# Editing a minibinder against a GNAT acetyltransferase

The target is a GNAT-family acetyltransferase from Streptomycetaceae, and the sequence may cover just one domain.

Target sequence: MTRVVVERWQVLRTVRLRALADSPGAFGATWQGEQRQPEAFWRARAEQGCWFLAHDGGGHPVGVVAAVAAPSGEPAERQLDAMWVEPRWRGRGVGEALAGAVLAWAAEQGADRVSLTVVDGNDAARGLYLRLGFRPTGEREPRPRDPGRWRERMRVGLAGPGSGLAGARGR

Starting binder, 66 residues: RFKVFDNLSEEFFKKADEFMKKFEKIGKSDKSDEEKEKEFDELDKEFLEAVEKYGALPYYLHMTLR

Predicted structure:
């Protein structure tokens, strides 16, 4: 598991474009749209959050995830986004490891919770997040490019330094 | 509206809302997937132009990350 520094924006671009090709239809983001973007865009994307890569035994990226500021703007909350695992590597603990890196990073930042959204019908992802202690919040969002499909927000509480949440693991 | 972007102008958010409605209208249409993809791509180019005009790249990156 490695963090992507901004100087390695090309690695991020490569992995992100693979994710978009594998899973087309994300809001506002298509392979075509992101493929044409310049270096400055990719440096900004690398800087928007903390990105983690998983690699195979040959050093090839097989998974990615981002930890970003939450839409709420609350410093105590971080958001897990852009989770993708190469199809051949799914069901082998890679997603759990990537999400674990986000949770550890968020705790280091002093956050007391991490949130994410999962598209309705993505039972594999939902199951992974439930196993890690995420629970539905009851909040749901439409997907503008696919308005018949919704996203469910999920959240987990963290044990942070000096927090009053010591007994609330996995919420 | 996302509070993390409270530094952006009301005019930008008004335009962003208009673009989101246009994206939704394309998605709900009876057009073929191919025609929808072409229209989404053209609309996204227009949206990015507005984003650049208002210095709103962080908003665009956040909205397209998901």
């Amino acid at each position: 598991m490695t963090r992507v520094v901004v100087e390695r924006w090309q690695v991020l671009r490569t992995v992100r474009l693979r994710a978009l090709a594998d899973s087309p239809g994300a809001f506002g983001a298509t392979w075509q749209g992101e493929q044409r973007q310049p270096e400055a865009f990719w440096r900004a994307r690398a800087e928007q959050g903390c990105w983690f890569l998983a690699h195979d035994g040959g050093g090839h990226p097989v998974g990615v995830v981002a930890a970003v500021a939450a839409p709420s703007g609350e410093p105590a909350e971080r958001q897990l986004d852009a989770m993708w695992v190469e199809p051949r590597w799914r069901g082998r603990g890679v997603g759990e490891a990537l999400a674990g890196a986000v949770l550890a990073w968020a705790a280091e930042q002093g956050a007391d919770r991490v949130s994410l959204t999962v598209v309705d019908g993505n039972d594999a992802a939902r199951g992974l997040y439930l196993r890690l202690g995420f629970r539905p919040t009851g909040e749901r969002e439409p997907r503008p490019r696919d308005p018949g499909r919704w996203r469910e927000r999920m959240r987990v509480g963290l044990a942070g330094p000096g927090s009053g949440l010591a007994g609330a693991r996995g919420r | 509206r996302f509070k993390v972007f409270d530094n952006l102008s009301e005019e930008f958010f008004k335009k962003a809302d208009e673009f989101m409605k246009k994206f939704e209208k394309i998605g709900k249409s009876d057009k073929s997937d191919e025609e929808k993809e072409k229209e989404f791509d053209e609309l996204d180019k227009e949206f990015l132009e507005a984003v650049e005009k208002y210095g709103a790249l962080p908003y665009y990156l956040h909205m397209t990350l998901r």

The target's site spans helix residues such as R16, R36, F41 and R45, strand residues such as W51, V68 and D81, and loops around G28, P71 and P144. Every structure and binding outcome here is computed, not measured. Each mutant is compared with the baseline, the best design up to that point.

## 1. D41E/L57G

Here is the prediction for D41E/L57G: binding is sharply down. In the baseline, binder D41 on helix 2 forms a salt bridge with target R36, and L57 on helix 3 rests against target F41. The mutant has no reliable pose. Glutamate keeps the charge, while glycine removes a side chain and can loosen a helix, but either edit could be responsible.

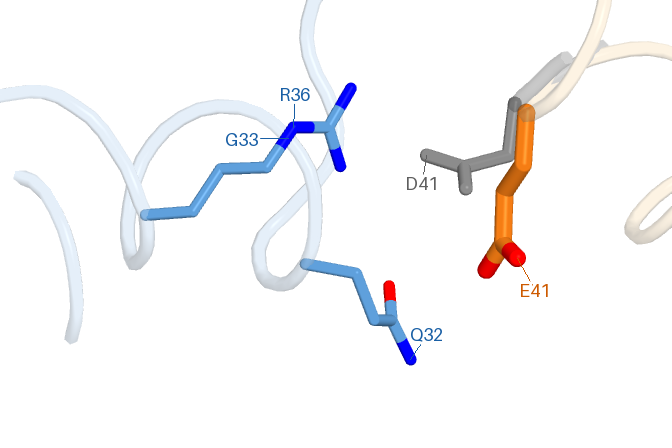
D41E laid onto the baseline pose near target Q32, G33 and R36, with the old side chain gray, the new one orange and target residues blue. Each close-up shows one of several predicted models, with close polar atoms joined by dashes; some don't hold up in repeat predictions, and the text doesn't count them.

## 2. H62Y

In simulations of the complex, H62Y is predicted to bind far less favorably than the baseline. Binder H62, on helix 3, lies against target P71. With tyrosine there, no dependable pose emerges, so there are no new contacts to explain the drop.

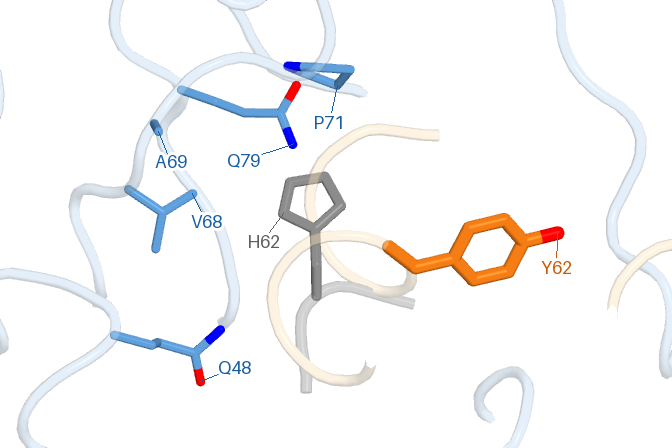
H62Y laid onto the baseline pose near target Q48, V68, A69 and P71.

## 3. E24F/P58D

E24F/P58D is predicted to leave the binder holding the target more tightly. On helix 1, E24 reaches only target P147, whereas F24 spreads across P142, R143, P144 and P147. Aromatic rings pack well on prolines, which plausibly helps. Position 58 makes no lasting contact either way, though removing proline could steady helix 3. Both edits enter the baseline.

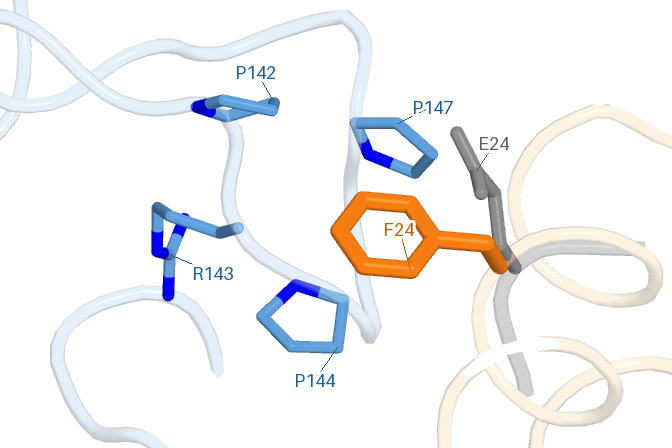
E24F beside target P142, R143, P144 and P147.

## 4. D41R/L61A

The computed call for D41R/L61A: binding is far down. Binder D41 pairs with target R36, and L61 on helix 3 covers target F41, A44 and R45. The mutant cannot be placed with confidence. Arginine would face a like charge and alanine would give up packing, so both are suspects.

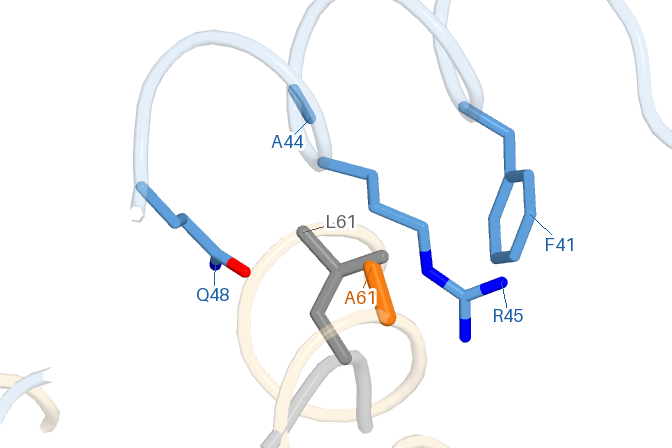
L61A beside target F41, A44, R45 and Q48.

## 5. F24E/Y60L

Modelled with the target, F24E/Y60L binds much less favorably than the baseline, and its pose is uncertain. It removes the binder's rings from the target's proline-rich loop and from target F41. The starting design already had E24, which casts suspicion on Y60L in helix 3 without isolating it.

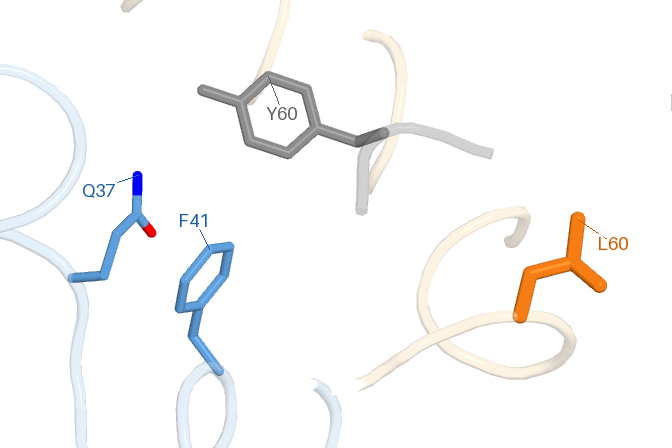
Y60L laid onto the baseline pose near target Q37 and F41.

## 6. E37Q/T64V

E37Q/T64V is expected to leave the binder much more loosely bound. Binder E37, on helix 2, only grazes target Q32. T64, on helix 3, hydrogen-bonds to target R45 and, through its backbone, to R16. No trustworthy pose remains. Valine resembles threonine but lacks its hydroxyl, a plausible cause, though E37Q may contribute.

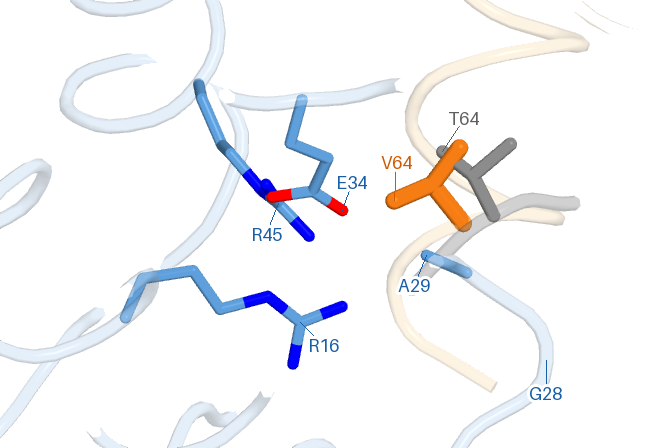
T64V beside target R16, G28, A29, E34 and R45.

## 7. D44L

Here is the prediction for D44L: binding is down. On helix 2, the binder trades a salt bridge with target R36 for leucine packing on A29. Binder F23 gains contact with target P144 and R145, while F24 loses R143. The new packing apparently does not repay the lost charge pair.

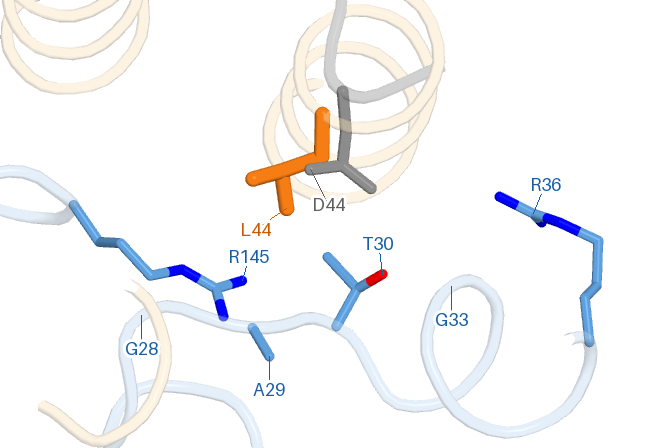
D44L beside target A29, T30, R36 and R145.

## 8. T64P

In simulations, T64P is computed to bind far less favorably than the baseline and finds no convincing pose. Proline removes the hydroxyl that can bond to target R45, and it may distort the end of helix 3, where the binder's backbone meets target R16.

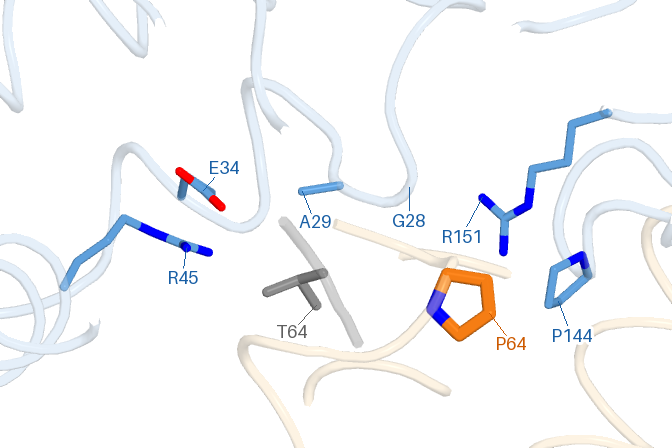
T64P laid onto the baseline pose near target G28, A29, E34 and R45.

## 9. L57M

By prediction, L57M leaves the binder holding the target about as tightly. Methionine only brushes target F41, where leucine packed, and binder R66 loses its backbone hydrogen bond to target R151. Close packing at position 57 seems dispensable. The baseline keeps leucine.

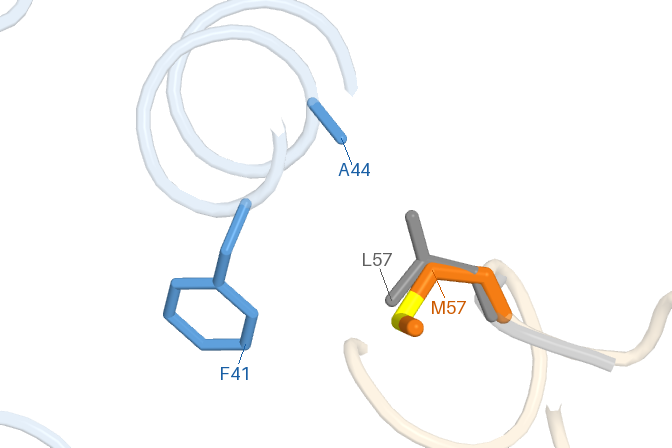
L57M beside target F41 and A44.

## 10. F2H/L65D

The computed call for F2H/L65D: binding is sharply down. In the binder's opening loop, H2 lies on target P71 as F2 did. On helix 3, L65 fills a patch formed by target W51, V68, D81 and A82. D65 gains a salt bridge with target R16 but loses W51 and V68, and binder L61 slips off target F41 and A44. Placing a carboxylate in a largely nonpolar patch beside target D81 is the likelier cost.

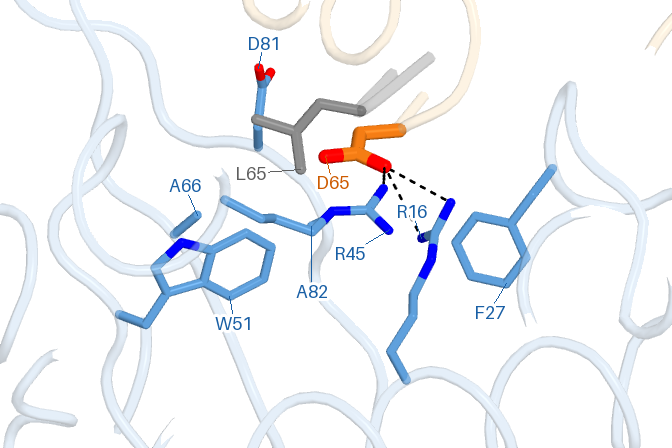
L65D beside target R16, W51, D81 and A82.

## 11. K3E/R66L

Modelled in the complex, K3E/R66L binds less favorably than the baseline. Binder position 3 keeps its backbone hydrogen bond to target P71. The terminal R66 packs on target D81 and R151 and pairs with E141, whereas L66 only skims A26, F27 and D81. Those losses may matter, although the charge reversal at position 3 is not tested alone.

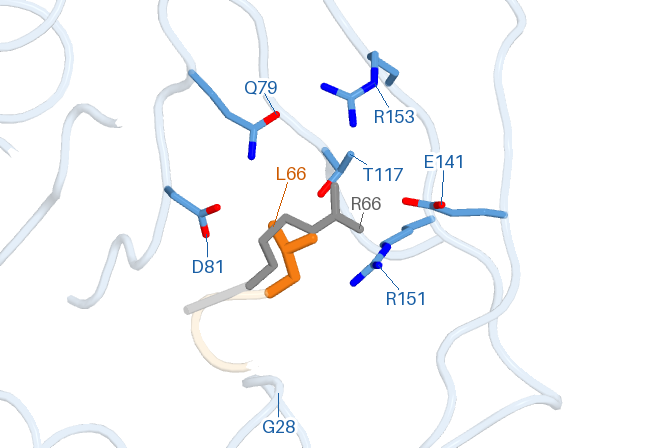
R66L beside target D81, E141, R151 and R153.

## 12. L61R

L61R is predicted to leave the binder less tightly bound. Arginine still lies across target F41, A44 and R45, but the backbone hydrogen bond to R45 disappears, and binder H62, L65 and R66 each shed contact. A positive charge probably sits poorly beside target R45.

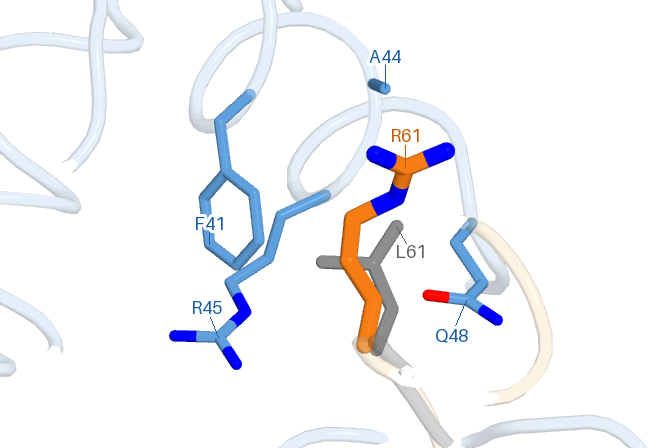
L61R beside target F41, A44, R45 and Q48.

## 13. K45R/R66M

Here is the prediction for K45R/R66M: binding is about flat. On helix 2, the binder's new arginine packs on target R36 as lysine did, with like charges close together. M66 gives up the salt bridge with target E141 but still packs on R151 and bonds backbone to backbone with G28. A long side chain may therefore matter more than charge at position 66. Neither edit is kept.

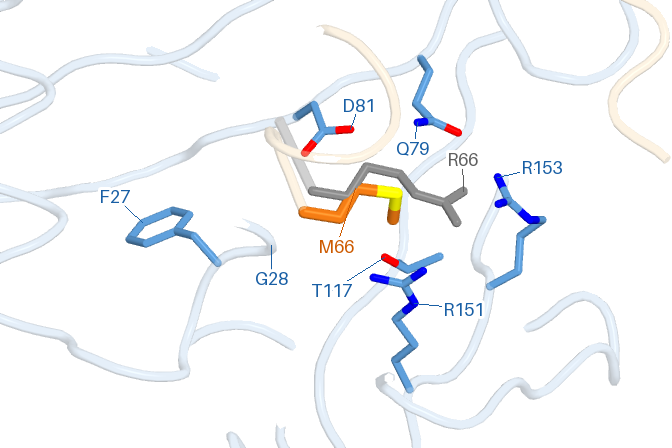
R66M beside target G28, D81 and R151.

## 14. H62Y

In simulations of the complex, H62Y is predicted to bind more favorably than the present baseline. Histidine lay on target P71; tyrosine packs on Q48, V68 and A69, hydrogen-bonding to the A69 backbone and, through its own backbone, to Q48. Binder D58 also gains a backbone bond to target Q48, and R66 pairs with target D81.

The same edit fared far worse in mutant 2, before E24F/P58D. That pair evidently changes how tyrosine is accommodated, though which edit does so is unresolved. Y62 joins the baseline.

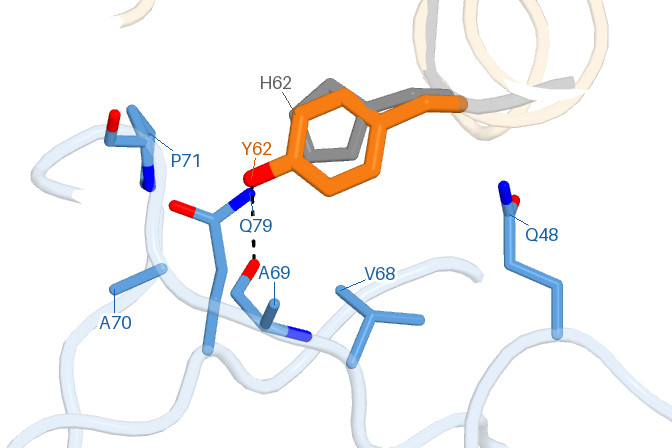
H62Y beside target Q48, V68, A69 and P71.

## 15. Y62N/T64S

Y62N/T64S is expected to leave the binder far less tightly bound. N62 hardly reaches target Q48, V68 and A69, and binder V4 loses its hold on target P71 and G73. S64 preserves the hydrogen bonds to target R16 and R45, so losing the tyrosine is the likelier cause.

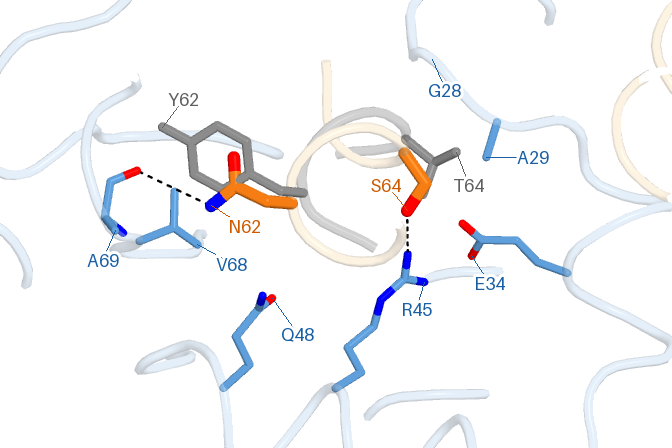
Y62N/T64S beside target G28, A29, R45, Q48, V68 and A69.

## 16. M20L

The computed call for M20L: binding is roughly flat. Both side chains pack from helix 1 onto target P144, suggesting that either supplies enough nonpolar surface. The baseline retains methionine.

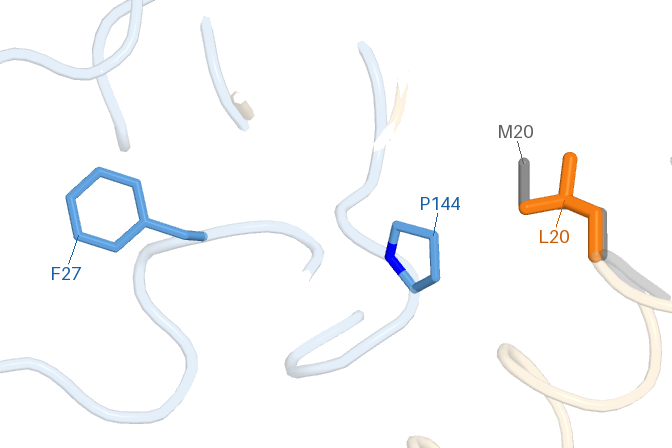
M20L beside target F27 and P144.

## 17. L57Y/L61W

Modelled with the target, L57Y/L61W binds far less favorably than the baseline. Y57 packs more closely on target F41 and A44. W61 leaves those residues and reaches R16, Q48, W51, D81 and A82, while binder K45 loses target R36. The added contacts do not explain the drop, though the indole may crowd the patch that binder L65 uses.

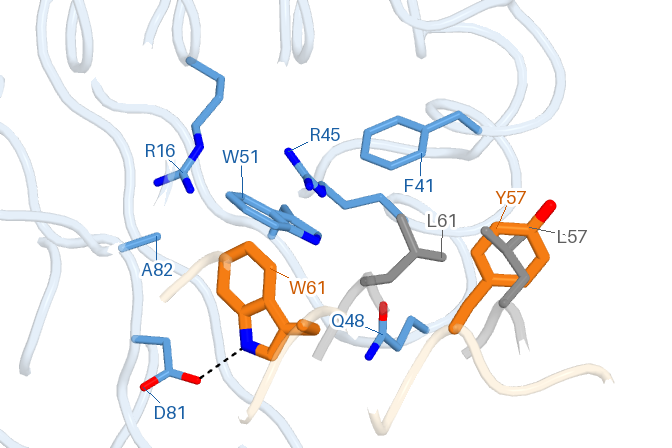
L57Y/L61W beside target R16, F41, R45, W51 and D81.

## 18. F23Y/T64S

By prediction, F23Y/T64S leaves the binder holding the target more tightly. On helix 1, Y23 packs on target R145, which F23 only brushed. S64 keeps the hydrogen bonds to target R16 and R45 and replaces threonine's packing on G28 and A29 with a backbone bond to G28. Either change could help, and both enter the baseline.

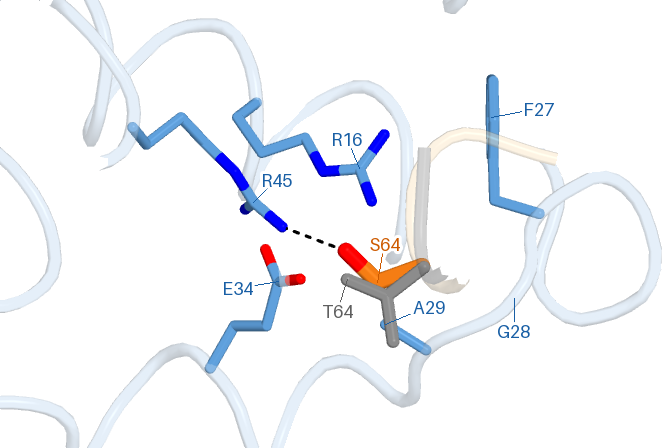
T64S beside target R16, G28, A29 and R45.

## 19. D44T

Here is the prediction for D44T: binding is down. In this baseline, binder D44 pairs with target R145, while T44 makes no lasting contact. Binder Y23 and E37 pick up polar contacts with R145, apparently without compensating. As with D44L, losing the acid seems costly, and D44 stays.

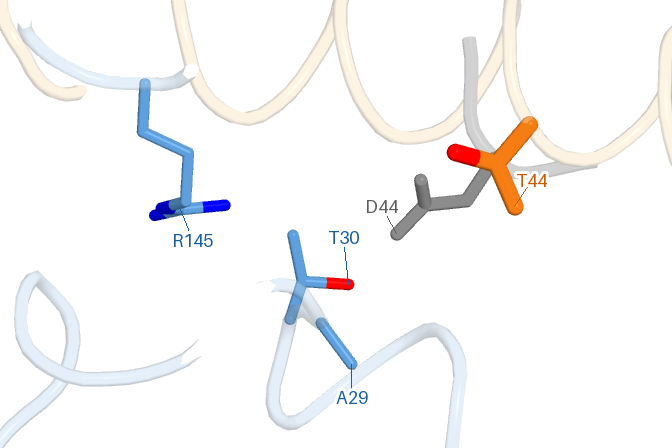
D44T beside target A29, T30 and R145.

## What this target wants from a binder

The best design is mutant 18, carrying F23Y/E24F/P58D/H62Y/T64S. It has a confidently modelled interface and is predicted to bind far better than the start.

Final binder: RFKVFDNLSEEFFKKADEFMKKYFKIGKSDKSDEEKEKEFDELDKEFLEAVEKYGALDYYLYMSLR

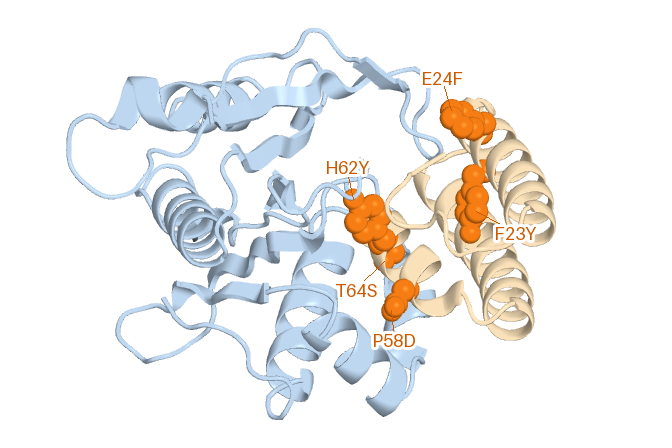
The final complex, with the target pale blue, the binder pale orange and side chains that differ from the start as orange spheres.

The predictions favor a binder anchored by helix 3. Leucine suits position 61, against target F41, A44 and R45, and position 65, against W51 and V68. Tyrosine at 62 fits target Q48, V68 and A69, but is favored only with F24 and D58 present. Position 64 appears to need a small hydroxyl side chain near target R45. Y60 covers target F41, while positions 57 and 66 tolerate methionine.

On helix 1, the favored design sets aromatic rings at 23 and 24 against the target's P142–P147 loop. On helix 2, aspartates at 41 and 44 meet target R36 and R145. Binder residues 2–4 hold the target's P71 loop, partly through backbone bonds.

The clearest edits to avoid, each predicted to weaken binding alone, are arginine at 61, proline at 64, and leucine or threonine at 44. Paired edits also caution against alanine or tryptophan at 61, asparagine at 62, valine at 64, aspartate at 65 and leucine at 60 or 66.